Designing a minibinder against a bacterial ArsR-family transcriptional regulator

Our target was this ArsR-family regulator sequence: MAASAQARLTRQSPKAAMVFAALGDPTRLALVVRLSDGSRCSIAQLSDGQPLTRQAISKHLRVLEDAHVVRSERAGRENLYVLDPKPIEDLRGYIELVSRQWDAALSRLKFFVEE

We started from this 63-residue, two-helix binder: SRSRRRMSEIVDRYRSRHRSEGRRVLRLLDEGDPRLAELAAEHIEGGRRVFAEAVREVARAAS

Folding the sequences together gives this model.
Amino acid sequence: MAASAQARLTRQSPKAAMVFAALGDPTRLALVVRLSDGSRCSIAQLSDGQPLTRQAISKHLRVLEDAHVVRSERAGRENLYVLDPKPIEDLRGYIELVSRQWDAALSRLKFFVEE
Amino acid sequence: SRSRRRMSEIVDRYRSRHRSEGRRVLRLLDEGDPRLAELAAEHIEGGRRVFAEAVREVARAAS
Repeated sequence: MAASAQARLTRQSPKAAMVFAALGDPTRLALVVRLSDGSRCSIAQLSDGQPLTRQAISKHLRVLEDAHVVRSERAGRENLYVLDPKPIEDLRGYIELVSRQWDAALSRLKFFVEE
Repeated sequence: SRSRRRMSEIVDRYRSRHRSEGRRVLRLLDEGDPRLAELAAEHIEGGRRVFAEAVREVARAAS
């Protein structure tokens, strides 16, 4: 049942589903929060103080990068990662739009019953 | 009339519930909660069900 919810989102909005999936993990959400102040961080910096290996962190960053939630740039021998806030902002807008659509429908029902 | 007021109160309850569900999803997004994908899907797809339930309950109150 949980897997079918994600499958339904993919059919209706593949772009939003990709961002939802990228954010559906506690480690990846922590990485996003860490990058949310505009910091540009290497894997070493993102791994510092974490129980996870650099390999595990790198794998999570690849998922975020595929969803365009983060970008990477080469800086000498390291890649620096930075948050791209646009996919998350777009996702927020999508959630708000759908919420307003059904609230408007219920508002019309209220008007109808008050006639 | 009492009937119109009862029906209006029913719709208000469904609107309040739907709004609360939407705020919860936005909070999960802000907090980075791993339940986000599932609960967002339920909210996005559940609006039709909430509306249909509101219509049915209103219809029962009208009879």

The site was largely helical. The binder's first helix ran along the target's Ile88 to Glu114, meeting both greasy residues (Ile95, Leu106, Leu109) and charged ones (Arg92, Asp103, Lys110). Its second helix reached the target's Arg8, Phe20 and Trp102. Every structure and binding effect here was computed, and none was measured. The starting design was our first lead, and each mutant was built from the current lead and compared with it.

1. We began with Ser8→Val, Leu26→Ile, Ala40→Pro and Phe51→Ile in the binder. On the target, Ser8 had hydrogen-bonded to Glu114, Leu26 had met Ile95 and Glu96, Ala40 had faced Phe20, and Phe51 had lain against Trp102, Ala105, Leu106 and Leu109. Predicted affinity fell sharply, and the mutant could not be placed reliably. Proline probably disrupted the second helix, although losing the aromatic ring may also have mattered.

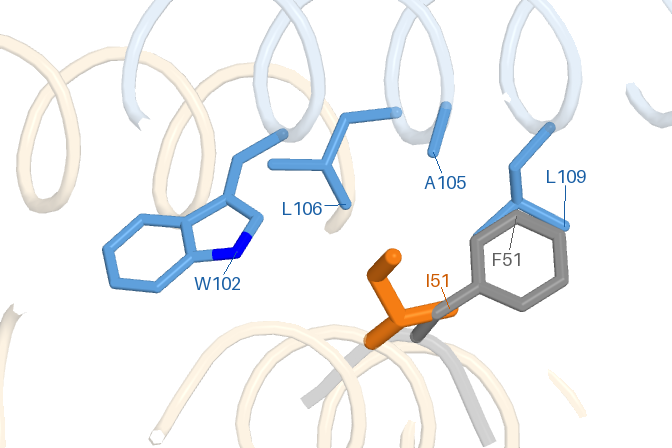
Phe51→Ile beside the target's Trp102, Leu106 and Leu109, with the old side chain gray, the new one orange and target residues blue. Dashes in these pictures mark polar contacts in a single prediction; some don't hold up in repeat predictions, and the text doesn't count them.

2. Next came Arg4→Pro, His18→Tyr, Leu29→Arg and Glu45→Asn. Arg4 had touched the target's Val113 and Glu114, His18 had hydrogen-bonded to its Ser99 backbone, Leu29 had met its Ile88 and Arg92, and Glu45 had paired with its Arg8. This mutant was predicted to bind far worse. Tyr18 rested on the target's Ser99 and Trp102, but salt bridges to its Arg8 and Arg92 vanished, the latter from the binder's Asp30. Arg29 may have been repelled by the target's Arg92.

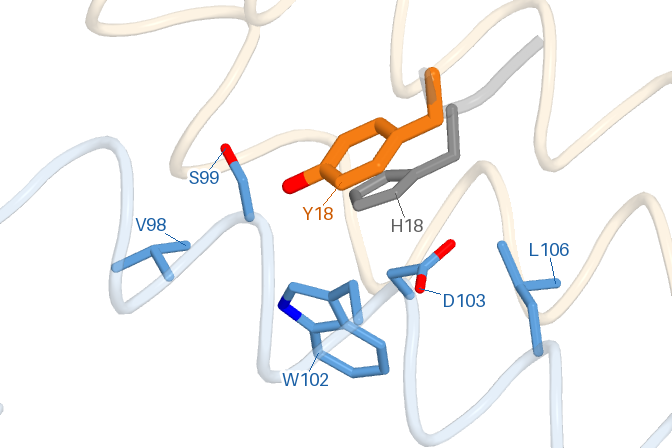
His18→Tyr near the target's Ser99, Trp102 and Asp103.

3. This mutant combined Arg4→Lys, Asp33→Thr, Glu38→Ile and Arg48→Ile. Arg4 had lain by the target's C-terminus, Asp33 in the binder's loop had grazed the target's Leu29, Glu38 had lacked a regular partner, and Arg48 had leaned on the target's Trp102. The predicted effect was strongly negative. No dependable complex emerged, so the cause stayed unclear.

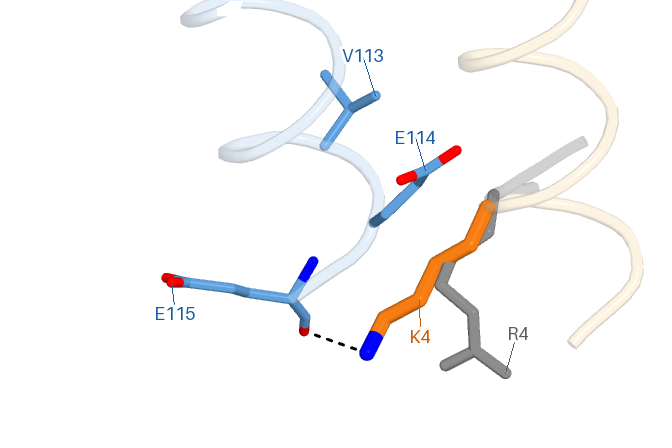
Arg4→Lys beside the target's Val113, Glu114 and Glu115.

4. We then tried Arg4→Asn, Leu26→Ile, Leu29→Trp and His43→Leu. Besides Arg4's contacts, these involved the two leucines covering the target's Ile88, Arg92 and Ile95, and His43's hydrogen bond to its Ser99. Predicted binding was greatly reduced, and the docking was uncertain. Tryptophan may have been too bulky, and isoleucine, branched close to the backbone, may have fitted differently from leucine.

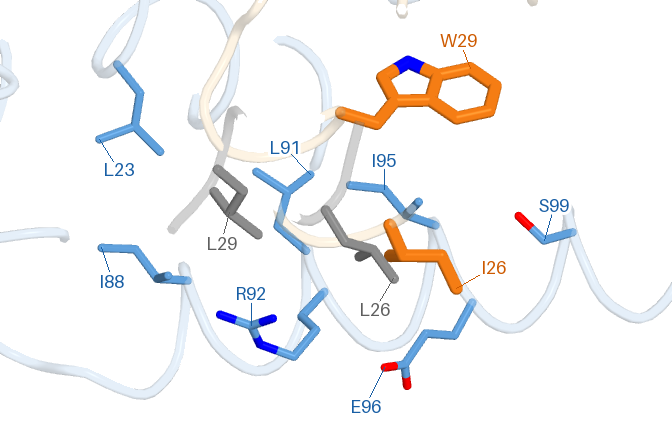
Leu29→Trp and Leu26→Ile, laid onto the earlier design's pose, near the target's Ile88, Arg92 and Ile95.

5. Arg4→Gln, Asp12→Asn and Arg19→Glu all altered charges on the first helix. Arg4 had touched the target's Val113 and Glu114, while Asp12 and Arg19 had formed salt bridges with its Lys110 and Asp103. Predicted affinity was lower. Gln4 hydrogen-bonded to the backbone of the target's Glu114 and Glu115, but Asn12 merely touched its Lys110, and Glu19 found no lasting partner. Losing both ion pairs probably outweighed the gain.

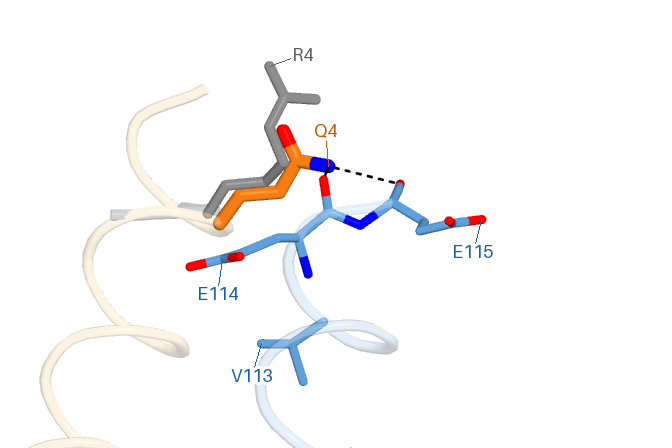
Arg4→Gln with the target's Val113, Glu114 and Glu115.

6. Here the substitutions were Arg15→Tyr, His18→Asn and Leu26→Asp. On the target, Arg15 had paired with Asp103, His18 had contacted Ser99, Trp102 and Asp103, and Leu26 had covered Ile95 and Glu96. Predicted affinity dropped steeply, leaving no trustworthy arrangement. Plausibly, the mutant suffered from both removing a salt bridge and putting a carboxylate beside a greasy residue and another acid.

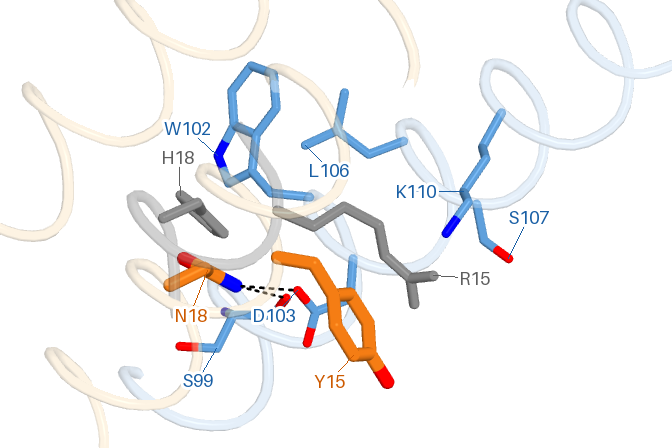
His18→Asn and Arg15→Tyr near the target's Trp102, Asp103 and Leu106.

7. Val25→Leu, Glu38→Met and Ala54→Val each added hydrophobic bulk. Val25 had met the target's Ile95, Glu38 had made no consistent contact, and Ala54 had skimmed the target's Leu106 and Leu109. The mutant was predicted to bind much worse. Leu25 kept its partner, Met38 found none, and Val54 pressed on both leucines while the binder's Val55 left the target's Leu109. These small shifts did not explain so large a loss.

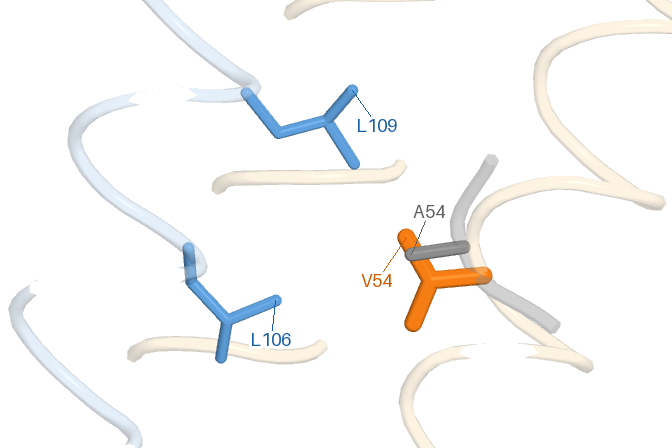
Ala54→Val beside the target's Leu106 and Leu109.

8. We moved to Ser8→Ala, Asp12→Glu, Ala37→Ser and Ala40→Leu. On the target, Ser8 had hydrogen-bonded to Glu114, Asp12 had paired with Lys110, Ala37 had brushed Leu9 and Phe20, and Ala40 had rested on Phe20. Predicted affinity rose, and this became the current lead. Ala8 nestled against the target's Lys110 and Glu114, Glu12 kept the salt bridge, and Ser37 stayed peripheral. Leu40 now reached the target's Leu91 and Ile95 as well as Phe20. Filling that hydrophobic patch seemed the likeliest benefit, although no mutant isolated it.

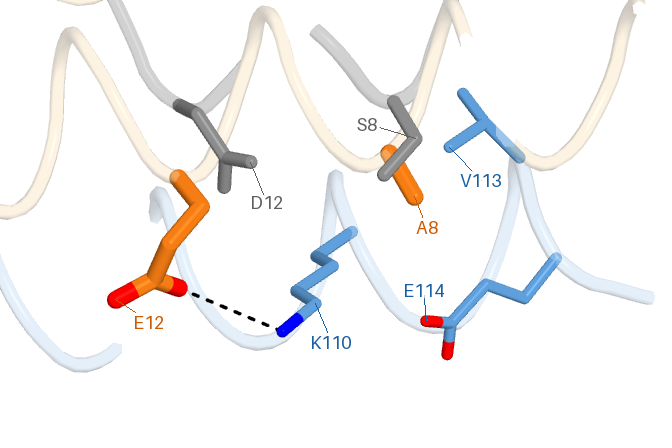
Ser8→Ala and Asp12→Glu near the target's Lys110, Val113 and Glu114.

9. On that lead we made Ala8→Met, Glu12→Ala, Glu31→Arg and Ser37→Asn. Ala8 and Glu12 had both engaged the target's Lys110, while Glu31 had grazed its Val33, and Ser37 its Phe20 and Gly24. The predicted effect was large and negative. Asn37 gained a hydrogen bond to the target's Leu23 backbone, but the salt bridge disappeared, and the binder's Val11 lost the target's Leu106 and Lys110. Without the acid, and with a bulkier Met8, the first helix may have lifted away.

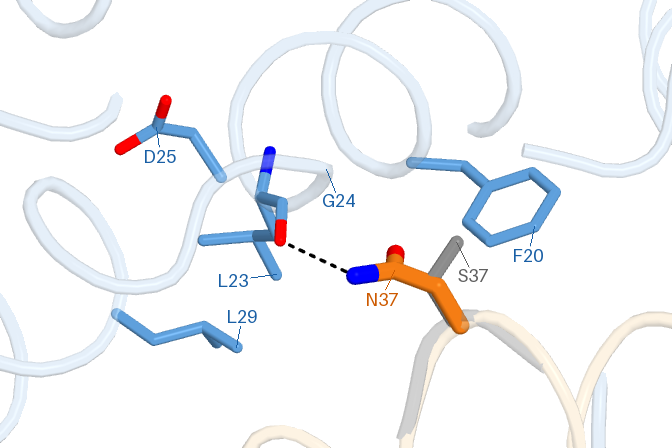
Ser37→Asn beside the target's Phe20, Leu23 and Gly24.

10. Met7→Ile, Leu36→Ala, Leu40→Glu and Val55→Thr came next. The old side chains had touched, respectively, the target's Val113, its Leu23, its Phe20, Leu91 and Ile95 patch, and its Leu109. Predicted binding was severely reduced, with no convincing fit. Burying Glu40's charge in that patch was the most obvious suspect, and shortening Leu36 may have added to the cost.

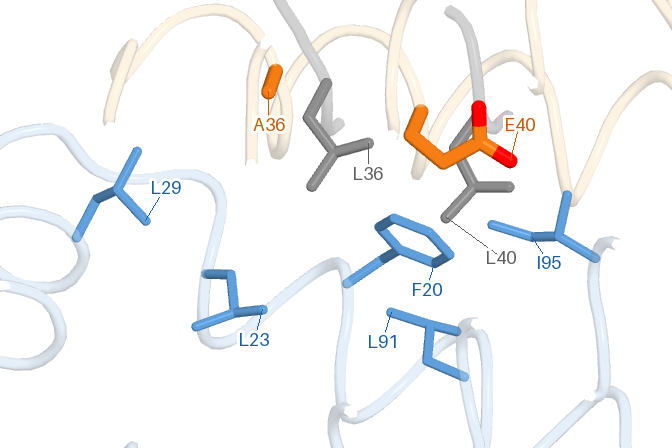
Leu40→Glu and Leu36→Ala near the target's Phe20, Leu23, Leu91 and Ile95.

11. This mutant carried Arg4→His, Val11→Ala, Arg15→Asn and Leu29→Ile. On the target, Arg4 had hydrogen-bonded to the Glu115 backbone, Val11 had met Leu106, Leu109 and Lys110, Arg15 had paired with Asp103, and Leu29 had touched Ile88 and Arg92. Predicted affinity was far lower, and the binder's position was unresolved. Weakening several anchors along one helix was probably too much.

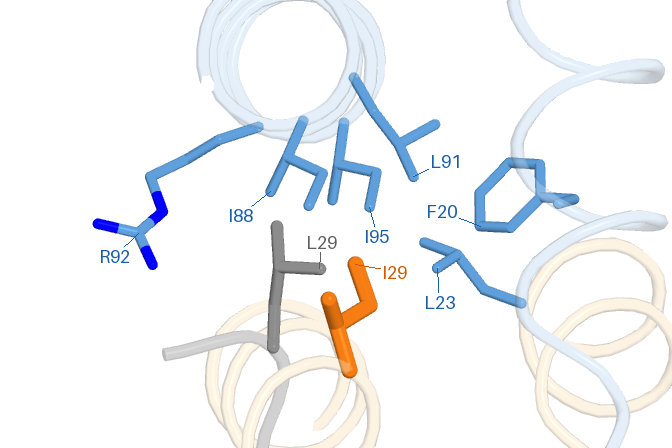
Leu29→Ile near the target's Ile88, Leu91 and Arg92.

12. We then combined Met7→Ala, Arg48→Glu and Phe51→Tyr. Met7 had touched the target's Val113, Arg48 had leaned on its Trp102 close to its positive Arg8, and Phe51 had covered its Trp102, Ala105, Leu106 and Leu109. Predicted binding was improved, making this the current lead. Ala7 and Tyr51 kept those contacts. Glu48 stayed against the target's Trp102 and took over the salt bridge to its Arg8 from the binder's Glu45, which now hydrogen-bonded to the target's Ala5 backbone. Turning repulsion into attraction was a likely contributor, though all three substitutions arrived together.

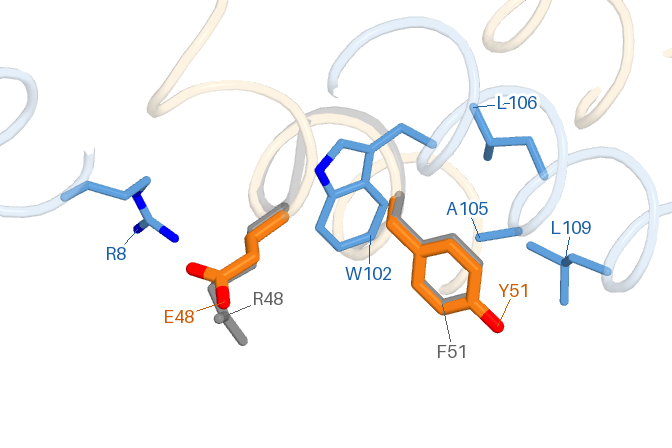
Phe51→Tyr and Arg48→Glu with the target's Arg8, Trp102, Leu106 and Leu109.

13. From there we tried Glu12→Lys, Leu39→Phe and Glu48→Phe. The glutamates had paired with the target's Lys110 and Arg8, while Leu39 had had no stable partner. Predicted affinity fell a long way, and no reliable complex formed in the prediction. Both salt bridges were now impossible, and Lys12 presumably repelled the target's Lys110.

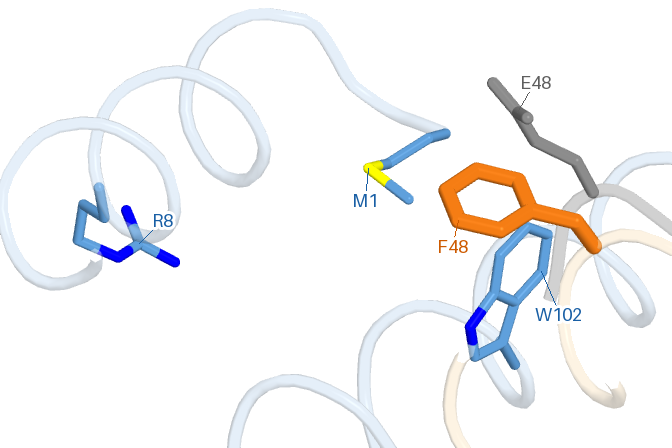
Glu48→Phe near the target's Met1, Arg8 and Trp102.

14. Ile44→Leu, Val55→Ala and Val58→Ala all lay on the second helix. On the target, Ile44 had met Ala5, Arg8, Leu9 and Tyr94, Val55 had touched Leu109, and Val58 had brushed Val113. Predicted binding was essentially unchanged, so we kept the current lead. Leu44 contacted the target's Val98 and made a backbone hydrogen bond with its Arg8, while both alanines retained their partners. These positions apparently tolerated modest aliphatic changes.

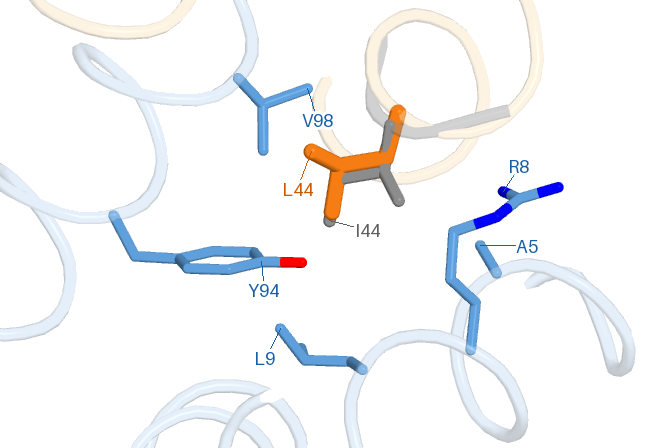
Ile44→Leu among the target's Arg8, Leu9, Tyr94 and Val98.

15. Next were Tyr14→His, His43→Phe and Ala62→Leu. Tyr14 had skimmed the target's Leu106, His43 had hydrogen-bonded to its Ser99, and Ala62 had made no regular contact. Predicted affinity stayed about level, and the current lead stood. Phe43 lay against the target's Ile95, Val98 and Ser99, while His14 and Leu62 touched only lightly. The new packing may have offset the lost hydrogen bond and a few contacts shed elsewhere.

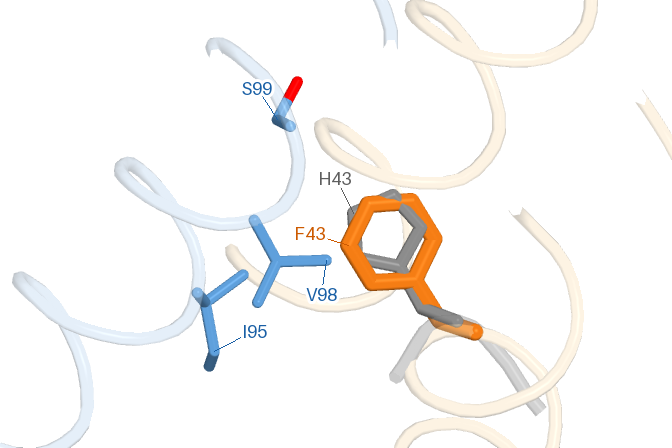
His43→Phe beside the target's Ile95, Val98 and Ser99.

16. This mutant joined Tyr14→Phe, Leu29→Gly, Ala41→Thr and Ile44→Thr. On the target, Tyr14 had grazed Leu106, Leu29 had covered Ile88 and Arg92, Ala41 had met Ala2, and Ile44 had sat among Ala5, Arg8, Leu9 and Tyr94. It was predicted to bind far worse and could not be positioned with confidence. Glycine removed a packing side chain and probably loosened the helix, while the threonines may have been too polar.

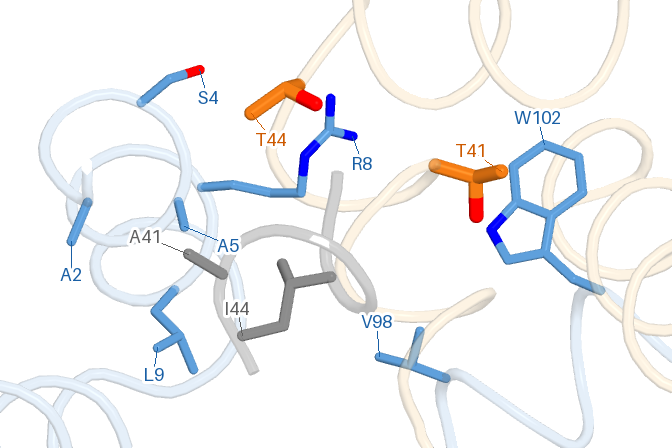
Ile44→Thr and Ala41→Thr, laid onto the earlier design's pose, near the target's Ala2, Ala5, Arg8 and Leu9.

17. We also tested Arg19→Met, Ser37→Leu and His43→Asn. Arg19 had paired with the target's Asp103, Ser37 had brushed its Ala2, Phe20 and Gly24, and His43 had hydrogen-bonded to its Ser99. Predicted binding was heavily reduced, with no credible placement. Methionine could not maintain the salt bridge, and Leu37 may have crowded a spot suited to small residues.

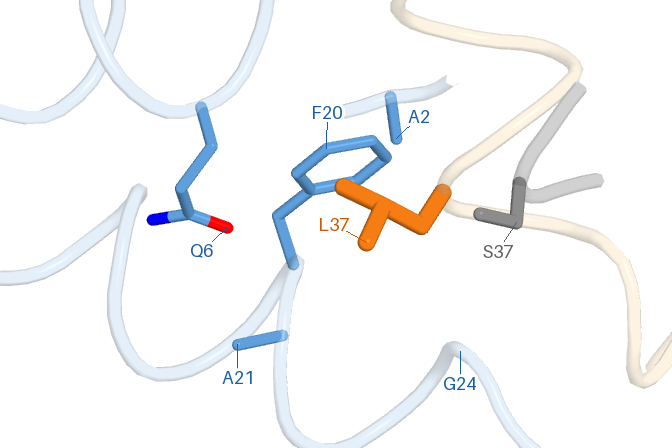
Ser37→Leu, laid onto the earlier design's pose, near the target's Ala2, Phe20 and Gly24.

18. Asp33→Arg, Ile44→Tyr and Val58→Phe each introduced a larger side chain. Asp33 and Val58 had lightly touched the target's Leu29 and Val113, whereas Ile44 had contacted its Ala5, Arg8, Leu9 and Tyr94. The predicted effect was strongly negative, and the binding mode was uncertain. Tyrosine may have overfilled a space that accepted isoleucine or leucine.

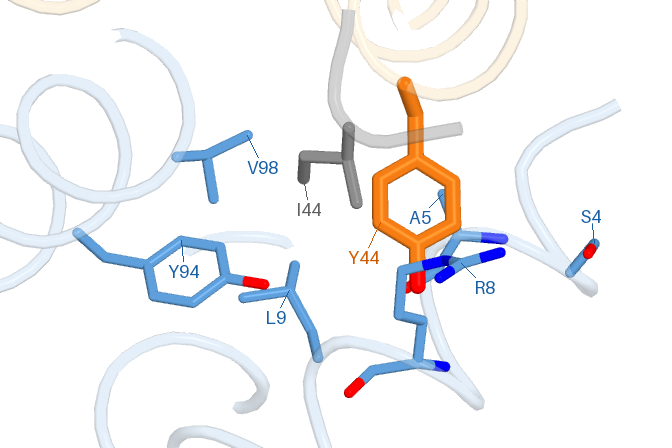
Ile44→Tyr, laid onto the earlier design's pose, among the target's Ala5, Arg8, Leu9 and Tyr94.

The best design was mutant 12, which carried Met7→Ala, Ser8→Ala, Asp12→Glu, Ala37→Ser, Ala40→Leu, Arg48→Glu and Phe51→Tyr. It was predicted to bind better than the start, with a confidently modelled interface.

Its sequence was: SRSRRRAAEIVERYRSRHRSEGRRVLRLLDEGDPRLSELLAEHIEGGERVYAEAVREVARAAS

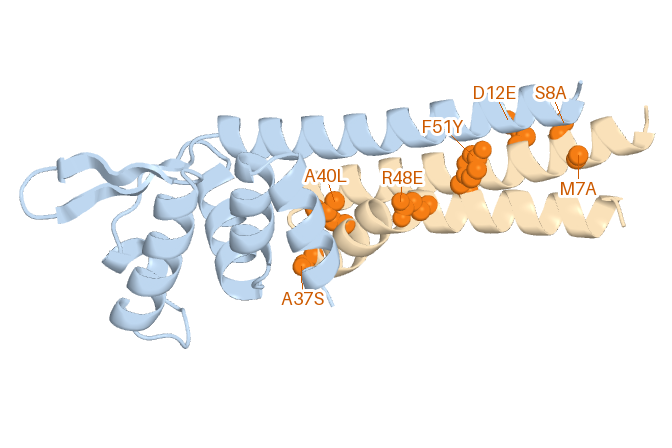
The whole final complex, with the target pale blue, the binder pale orange and side chains that differ from the start as orange spheres.

So what did this target want? With substitutions always grouped, the lessons remained inferences. The predictions favored hydrophobic packing from both binder helices: leucine at 40 against the target's Phe20, Leu91 and Ile95, an aromatic at 51 against its Trp102, Leu106 and Leu109, and isoleucine or leucine at 44. The binder's Val11, Leu26 and Leu29 continued that surface, while small residues suited its positions 8 and 37.

Around this core, the predictions favored complementary charges: acids at binder positions 12, 30 and 48 for the target's Lys110, Arg92 and Arg8, and arginines at 15 and 19 for its Asp103. They disfavored mutants that broke those pairs, buried a charge, crowded the tight positions, or put proline or glycine into a helix.